The target is an ABC transporter ATP-binding protein from Bacilli.

Target sequence: MSAIIELKDVNLAYTASQTTALEDVNLVIPRGSRTAIVGPNGAGKSSLFKVILGLEKPDTGQVRLLGQEAGLERLIAQKVAYIPQSSQVNWQFPATVFEIVLMGRFAHSKGMFRRPTKADRQIVEQALERLKIADLRHRQIDQLSGGQRQRVFLARALAQEAELYLMDEPLAGIDQATEIMIMDMLKEFQCEGKTSIVIHHDLTTLDAYFDHLVWLHKHVIDSGPMDETLTSENYQATYGIGNGLFLGNAKGGSHV

Starting nanobody, numbered sequentially along the chain: EVQLVESGGGLVQPGGSLTLSCAASGFTLNDLGMAWYRQAPGKKRELVAGISLLGWTKYDDSVKGRFTISRDNAKNSVYLQMNSLRAEDTAVYYCARVYLGILGEPYEVWGQGTLVTVSS

Folding the sequences together gives this model.
């Protein structure tokens, strides 16, 4: 119960491209944390999320999610919400905002699809209001801005009522109002005992936004509480660039 | 497992009509709805019409006013009514079930296709 994710000796390579994505990954992410994952492009951040989501099977190693190693497909479907990077979705199908957000309620259905209950509709409407997109409920998703689409996927995640929220660069390329909503939502999740894990690129906002940090470059360079883990040494080991200036006189400031 | 069976294709004269049918089987929790695509020789497969889970529709501009997509939930079937057919409508027509992937991407599972030929 103290960890929501435990990875032990996880390895993953893509044989088609001959690309090593994850090398001997050992990682524990605390329950109830706001965790950032950082590293350069090609560091394995998206591959790590795919392993957690059950979309990639590691070549070796063990995955424990919510204290379980077995039955992960059902567990993920019920307890894990994923918020994609808005730029990755290419929509041509006439799905509406309401229909996308309603799909969050399908995690609570047993077996066959059924018509939404009154309670499901209320939860969906509350999620739409929370993210200030209720006026868009009948709009087709391909007619929305990137920020509006992001709010739709956030509303779906709210409607799901998950325990673990995975977000892939949720702040990249979005408007300030949506950024504020995301940050407020992460804090509220934490107050409810829920866990969020965010692939994040802006190192200057780490200590303001997150309380736990993972440095990734194919393997875990370091992970831990933000105040102990945000160091010039970890930055240099992860990115290969010695730059302590953005950290000021933080940990390790006397080293070269 | 999802299976899709199209029927109703054939030879028809310009100005004529056809109804395509697609019977779907299997269950899924991430279903967005159904669509018809077509592929003419030497061309890319293109969306013709889509119908969402709750009944919202979209049509390619080239078929608006002539084609109608509909659904019969009791029979788990989708239909494409094609009126005022033109030679340019000649193609293999594919039924597709459209899903929302776990990463938020839409994707399609295709049927085998049914040939529609519009000629004298």
């Amino acid at each position: 119960m103290s960890a929501i994710i435990e990875l032990k000796d996880v390895n993953l390579a893509y044989t088609a491209s001959q690309t090593t994505a994850l090398e001997d990954v050992n990682l524990v992410i605390p329950r109830g944390s706001r965790t950032a994952i950082v590293g350069p492009n090609g560091a394995g951040k998206s591959s790590l999320f795919k392993v957690i989501l059950g979309l990639e099977k590691p070549d070796t190693g063990q995955v424990r999610l919510l204290g379980q190693e077995a039955g992960l497909e059902r567990l993920i479907a019920q307890k894990v919400a994923y918020i994609p990077q808005s730029s990755q979705v290419n929509w041509q199908f006439p799905a509406t905002v309401f229909e996308i957000v309603l799909m969050g309620r399908f995690a609570h259905s047993k077996g066959m699809f059924r018509r939404p209950t009154k309670a499901d509709r209320q939860i969906v409407e509350q999620a739409l209001e929370r993210l200030k997109i209720a006026d868009l409920r009948h709009r087709q998703i391909d007619q929305l801005s990137g920020g509006q689409r992001q709010r739709v996927f956030l509303a779906r995640a709210l409607a799901q009522e998950a325990e673990l929220y995975l977000m892939d660069e949720p702040l990249a390329g979005i408007d300030q109002a949506t950024e504020i909503m995301i940050m407020d939502m992460l804090k509220e999740f934490q107050c409810e005992g829920k866990t969020s894990i965010v692939i994040h690129h802006d190192l200057t906002t780490l200590d303001a936004y997150f309380d736990h940090l993972v440095w990734l470059h194919k393997h875990v360079i370091d992970s831990g509480p933000m105040d102990e883990t945000l160091t010039s040494e970890n930055y240099q080991a992860t990115y290969g660039i010695g730059n302590g200036l953005f950290l000021g006189n933080a940990k390790g400031g006397s080293h070269v | 497992e999802v299976q899709l069976v199209e029927s109703g294709g054939g030879l028809v004269q310009p100005g004529g009509s056809l109804t395509l049918s697609c019977a779907a089987s299997g269950f899924t929790l991430n279903d967005l709805g159904m669509a018809w695509y077509r592929q003419a020789p030497g061309k890319k497969r293109e969306l013709v019409a889509g119908i969402s889970l709750l009944g919202w529709t979209k049509y390619d501009d080239s078929v608006k006013g002539r084609f109608t997509i509909s659904r019969d939930n009791a029979k788990n079937s989708v239909y494409l009514q094609m009126n005022s057919l033109r030679a340019e409508d000649t193609a293999v027509y594919y039924c597709a079930r459209v899903y929302l992937g776990i990463l938020g991407e839409p994707y399609e599972v295709w049927g085998q296709g049914t040939l529609v030929t519009v000629s004298s």

All structures and binding outcomes here are computational predictions, not measurements.

## Round 1: position 29

The first mutation is L to T at position 29, in the binder's CDR1, where leucine grazes target M103 and F106. In this variant, the binder's predicted hold on the target is stronger, and it becomes the running best. T29 only brushes F106. A smaller, more polar residue may suit this lightly engaged spot, though the contacts do not explain the gain.

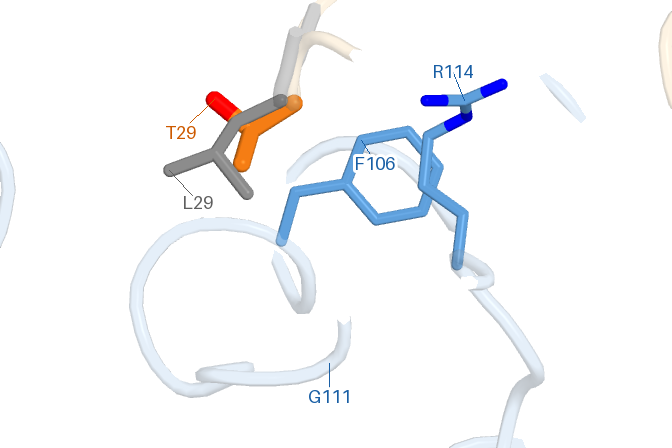
L to T at position 29, with the old side chain gray, the new one orange, and target F106, G111 and R114 blue. Only one of the repeated predictions is pictured each time, with dashes for its possible hydrogen bonds; a bond that most other predictions lack is treated as absent in the text.

## Round 2: position 33

G to A at position 33 adds a methyl group where CDR1 lightly touches target F93. The prediction is strongly affinity-reducing. The variant has no reliable placement on the target, suggesting that the site needs glycine's small size or backbone freedom.

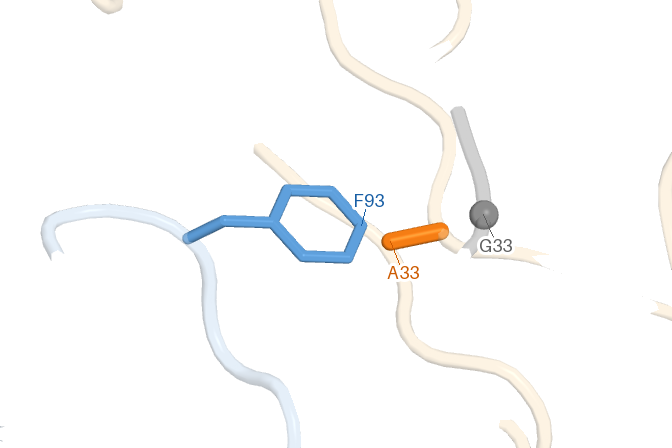
G to A at position 33, overlaid on the earlier pose beside target F93.

## Round 3: position 52

S to K at position 52 replaces a CDR2 serine that hydrogen-bonds to target E99. With this mutation, predicted affinity falls steeply, and no dependable binding arrangement emerges. Lysine complements glutamate in charge but is probably too long for the space serine occupies.

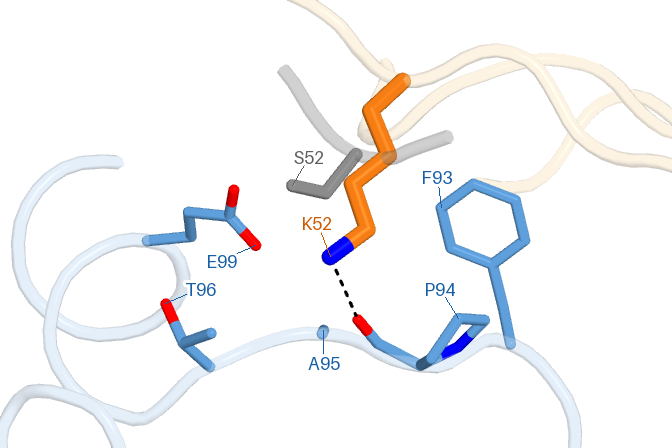
S to K at position 52, with target F93, T96 and E99.

## Round 4: position 56

W to A at position 56 removes a CDR2 ring system that rests against target T96 and H138. The variant is predicted to be better able to bind and becomes the running best. A56 only skims target P94, T96 and Q140, so shedding bulk may let CDR2 settle more comfortably.

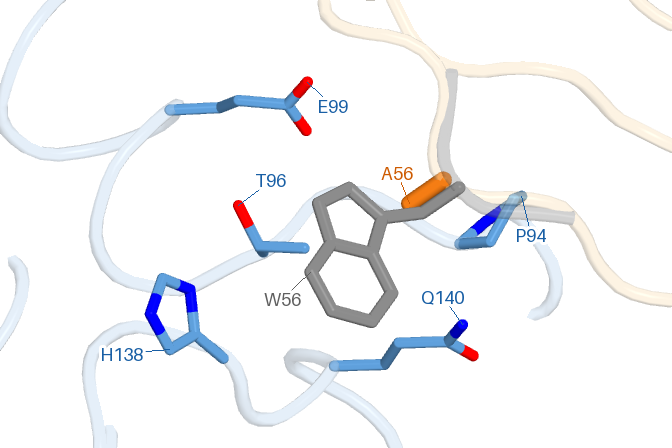
W to A at position 56, with target P94, T96, H138 and Q140.

## Round 5: position 51

I to R at position 51 puts a charge where CDR2 grazes target F93 and P94. The modelled hold is essentially unchanged, and I51 stays. Arginine makes the same faint contacts, suggesting that this side chain matters little to the interface, although binder L47 stops packing against target Q92.

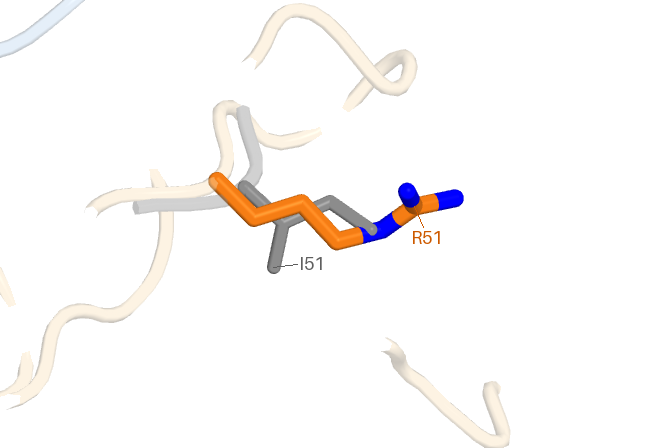
I to R at position 51, with no target residue near enough to draw.

## Round 6: position 103

L to I at position 103 reshapes a CDR3 side chain lying against target L55 and Y82. The mutation is computed to be severely affinity-reducing, leaving the binder's placement uncertain. Both residues are hydrophobic and equal in size, so branching next to the backbone is the likely problem.

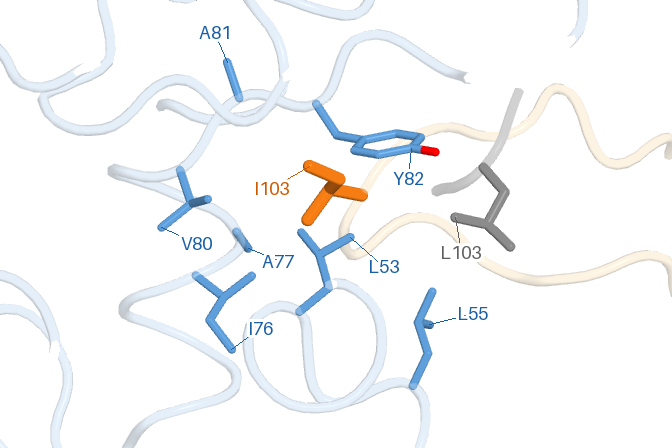
L to I at position 103, overlaid on the earlier pose near target L53, L55 and Y82.

## Round 7: position 104

G to M at position 104 adds a side chain where CDR3 skims target P84, V89, W91 and F153. Predicted affinity is preserved, and the running best keeps glycine. M104 packs against target P84, F153 and R156, and its backbone hydrogen-bonds to W91. The cost of ordering a flexible side chain may offset these contacts.

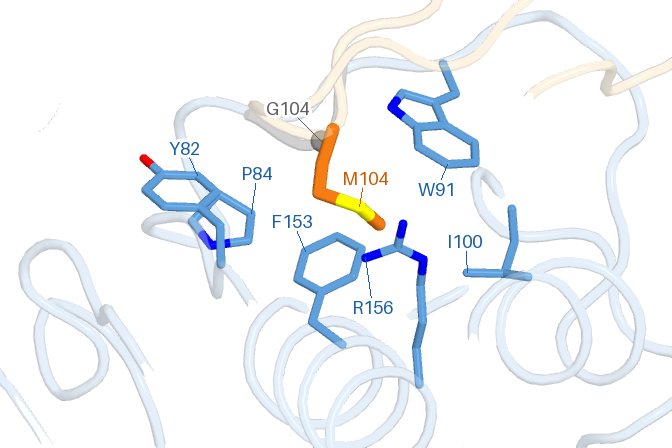
G to M at position 104, with target P84, W91, F153 and R156.

## Round 8: position 28

T to L at position 28 alters a CDR1 residue with no lasting target contact. The binder is expected to be about as able to bind as before, and T28 stays. Leucine also finds no steady partner, which probably explains the indifference.

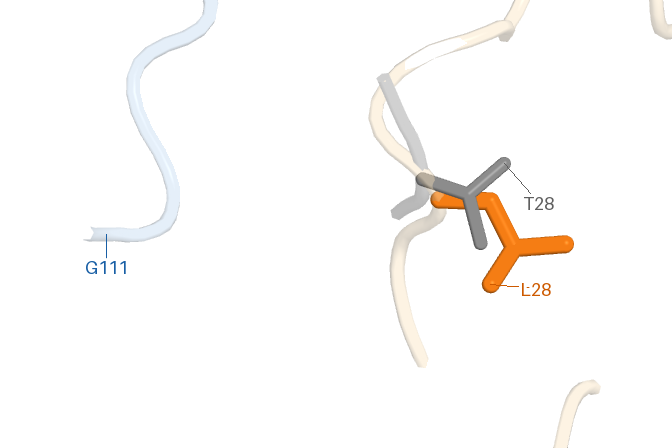
T to L at position 28, near target G111.

## Round 9: position 56

A to L at position 56 enlarges the alanine that brushes target P94, T96 and Q140. The predicted hold is far weaker. Leucine only grazes P94, T96 and E99, and binder T57 loses its backbone hydrogen bond to target Q140. Since alanine also outranks tryptophan, bulk here probably keeps the neighboring backbone from seating well.

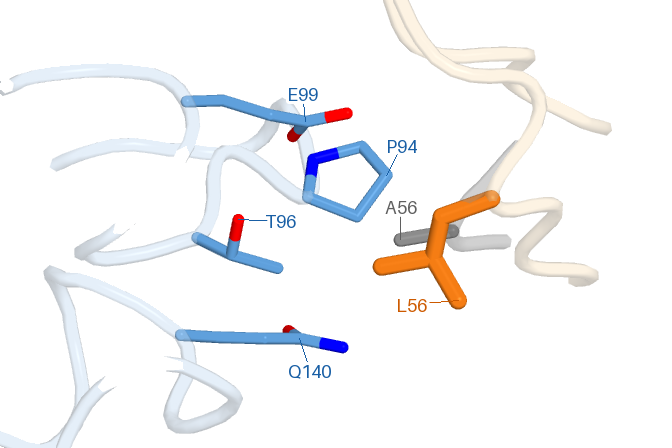
A to L at position 56, with target P94, T96, E99 and Q140.

## Round 10: position 100

L to W at position 100 enlarges a CDR3 residue nestled against target W91 and M103. The change is predicted to be affinity-reducing. Tryptophan keeps M103 and reaches target H108 and R156, but gives up W91. Binder I102 also gains packing with H108, and binder T29 a hydrogen bond to the target's S109 backbone. These additions apparently cannot replace leucine's fit against W91.

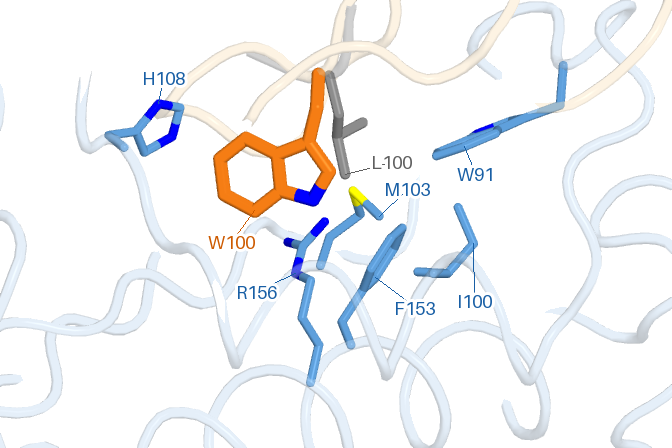
L to W at position 100, with target W91, M103, H108 and R156.

## Round 11: position 27

F to L at position 27 trims a CDR1 residue that leans on target M112 and F113. Computed affinity holds about level, and F27 stays. Leucine retains F113 while binder T29 gains packing against target G111, perhaps compensating for the loss of M112.

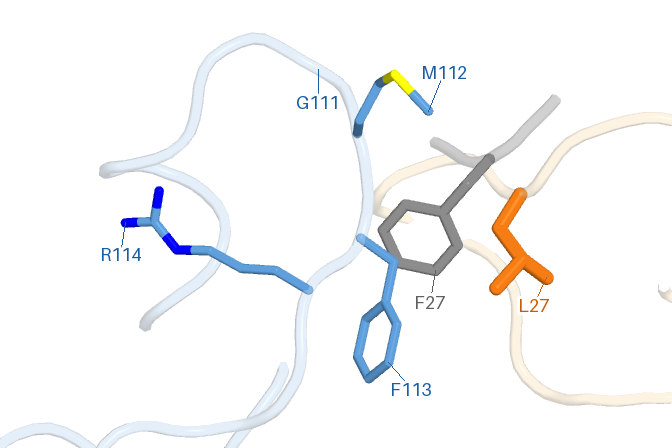
F to L at position 27, with target G111, M112 and F113.

## Round 12: position 35

A to D at position 35 introduces a charge where CDR1 sits against target F93. The variant is predicted to be much less able to bind. D35 merely grazes target P94, and binder T29, L32 and L47 lose their packing with target F106, W91 and Q92, respectively. Burying a carboxylate against an aromatic ring is probably costly enough to shift the wider interface.

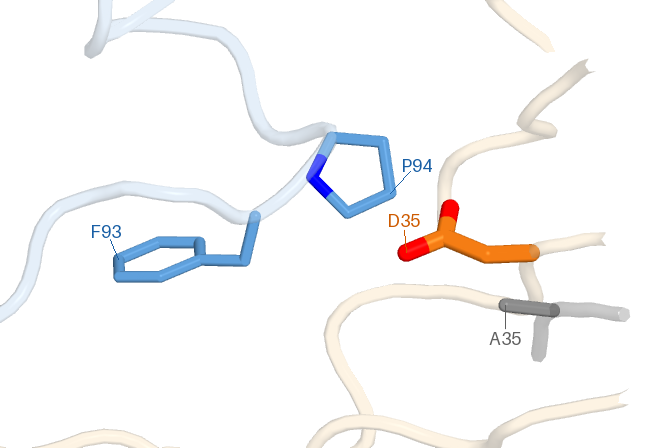
A to D at position 35, with target F93 and P94.

## Round 13: position 34

M to G at position 34 strips the side chain from a CDR1 residue in marginal contact with target F93. The modelled hold is weaker. That faint contact persists, but binder L47 no longer packs against target Q92. This methionine usually points into a nanobody's core, so its removal may undermine the loop's support.

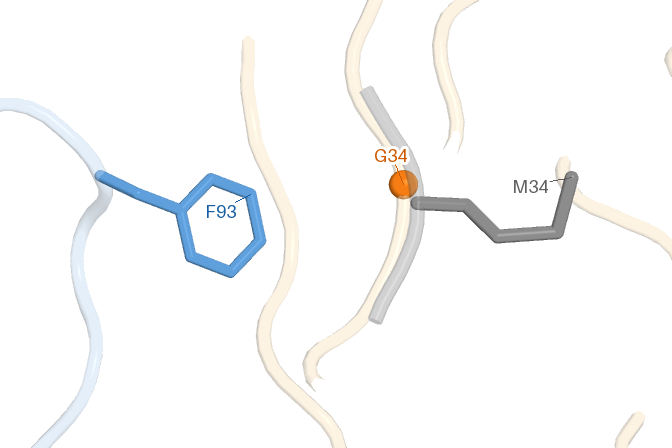
M to G at position 34, beside target F93.

## Round 14: position 54

L to I at position 54 changes a CDR2 residue that packs against target F98 and E99 and hydrogen-bonds to E99 through its backbone. The computed effect is affinity-reducing. Isoleucine keeps the E99 interactions but loses F98, which leucine's shape seems better suited to reach.

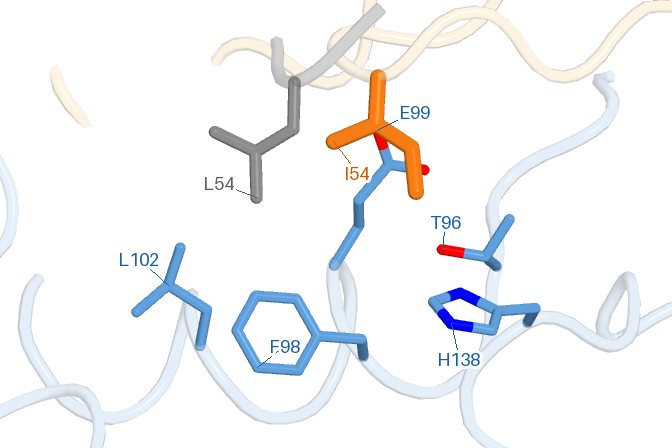
L to I at position 54, with target F98 and E99.

## Round 15: position 104

G to V at position 104 returns to the glycine that lightly touches target P84, V89, W91 and F153. Predicted affinity drops sharply, and no trustworthy bound structure results. Because the larger methionine is tolerated, valine's branching beside the backbone is a likelier cause than its size.

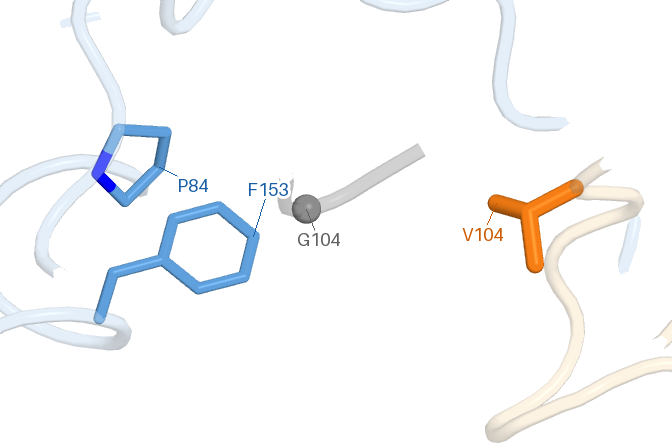
G to V at position 104, overlaid on the earlier pose near target P84 and F153.

## Round 16: position 98

V to I at position 98 lengthens a CDR3 side chain resting on target F93. The binder is expected to be less able to bind. Isoleucine still meets F93, so the contacts offer no explanation, though crowding is plausible.

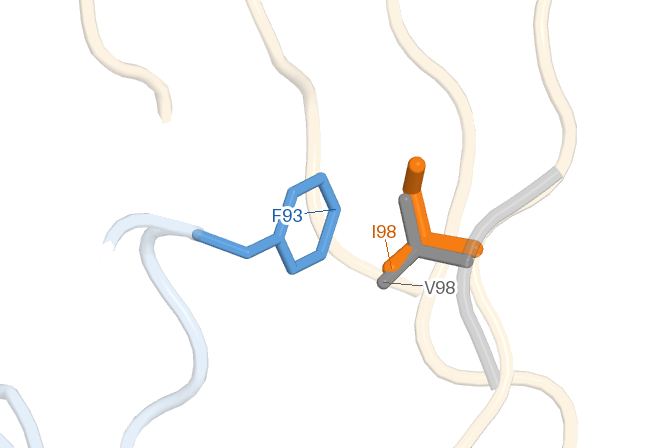
V to I at position 98, beside target F93.

## Round 17: position 108

E to R at position 108 reverses the charge of a CDR3 residue that has no stable target contact. The predicted hold is stronger, and this variant becomes the running best. R108 hydrogen-bonds to the target's W91 backbone, while binder Y37 replaces binder K58 in bonding to the Q92 backbone. Arginine's reach and ability to donate hydrogen bonds probably account for the gain.

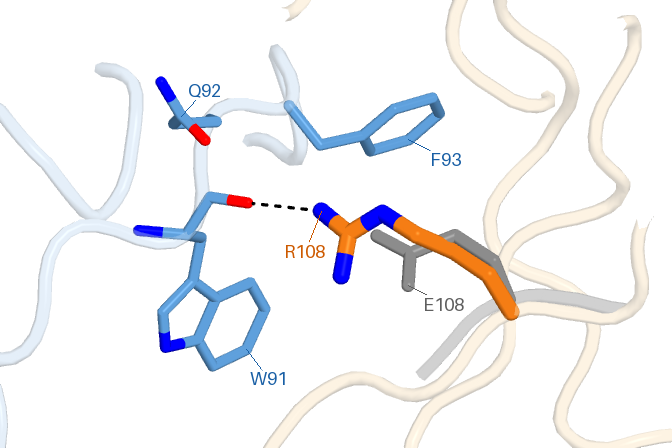
E to R at position 108, with target W91, Q92 and F93.

## What the predictions favor

The best design overall carries L to T at position 29, W to A at position 56 and E to R at position 108. Its predicted binding is far better than the starting nanobody's, and its interface is modelled with confidence.

Final sequence: EVQLVESGGGLVQPGGSLTLSCAASGFTTNDLGMAWYRQAPGKKRELVAGISLLGATKYDDSVKGRFTISRDNAKNSVYLQMNSLRAEDTAVYYCARVYLGILGEPYRVWGQGTLVTVSS

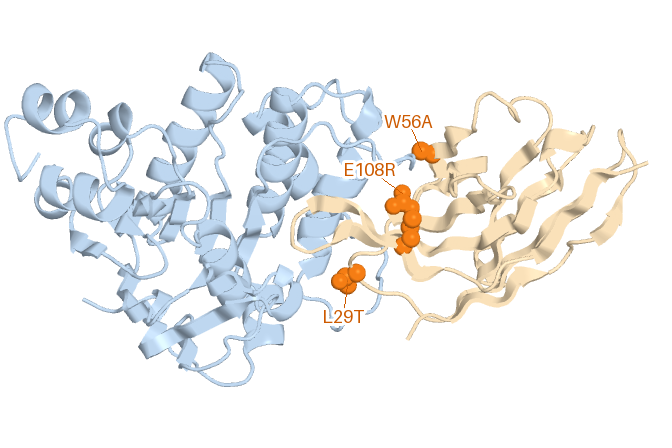
The final complex, with the target pale blue, the binder pale orange and side chains that differ from the start as orange spheres.

The modelled interface centers on the target loop bearing W91 and F93, covered by binder L32, A35, V98, L100 and P106. The predictions favor closely fitting nonpolar residues here, with glycine at 33 and methionine at 34. They also prefer leucine to isoleucine at binder positions 54, against target helix residue F98, and 103, against target L55 and Y82.

Around this core, they favor well-placed polar groups: binder S52 for target E99, Y37 and R108 for the target's loop backbone, and K58 for a salt bridge with target D142. Threonine does better than leucine at 29, and a small residue at 56 appears to let the binder's T57 backbone reach target Q140.

The changes to avoid are added bulk at 33, 52, 56, 98 or 100, a negative charge at 35, loss of the side chain at 34, and branching next to the backbone at 54, 103 or 104.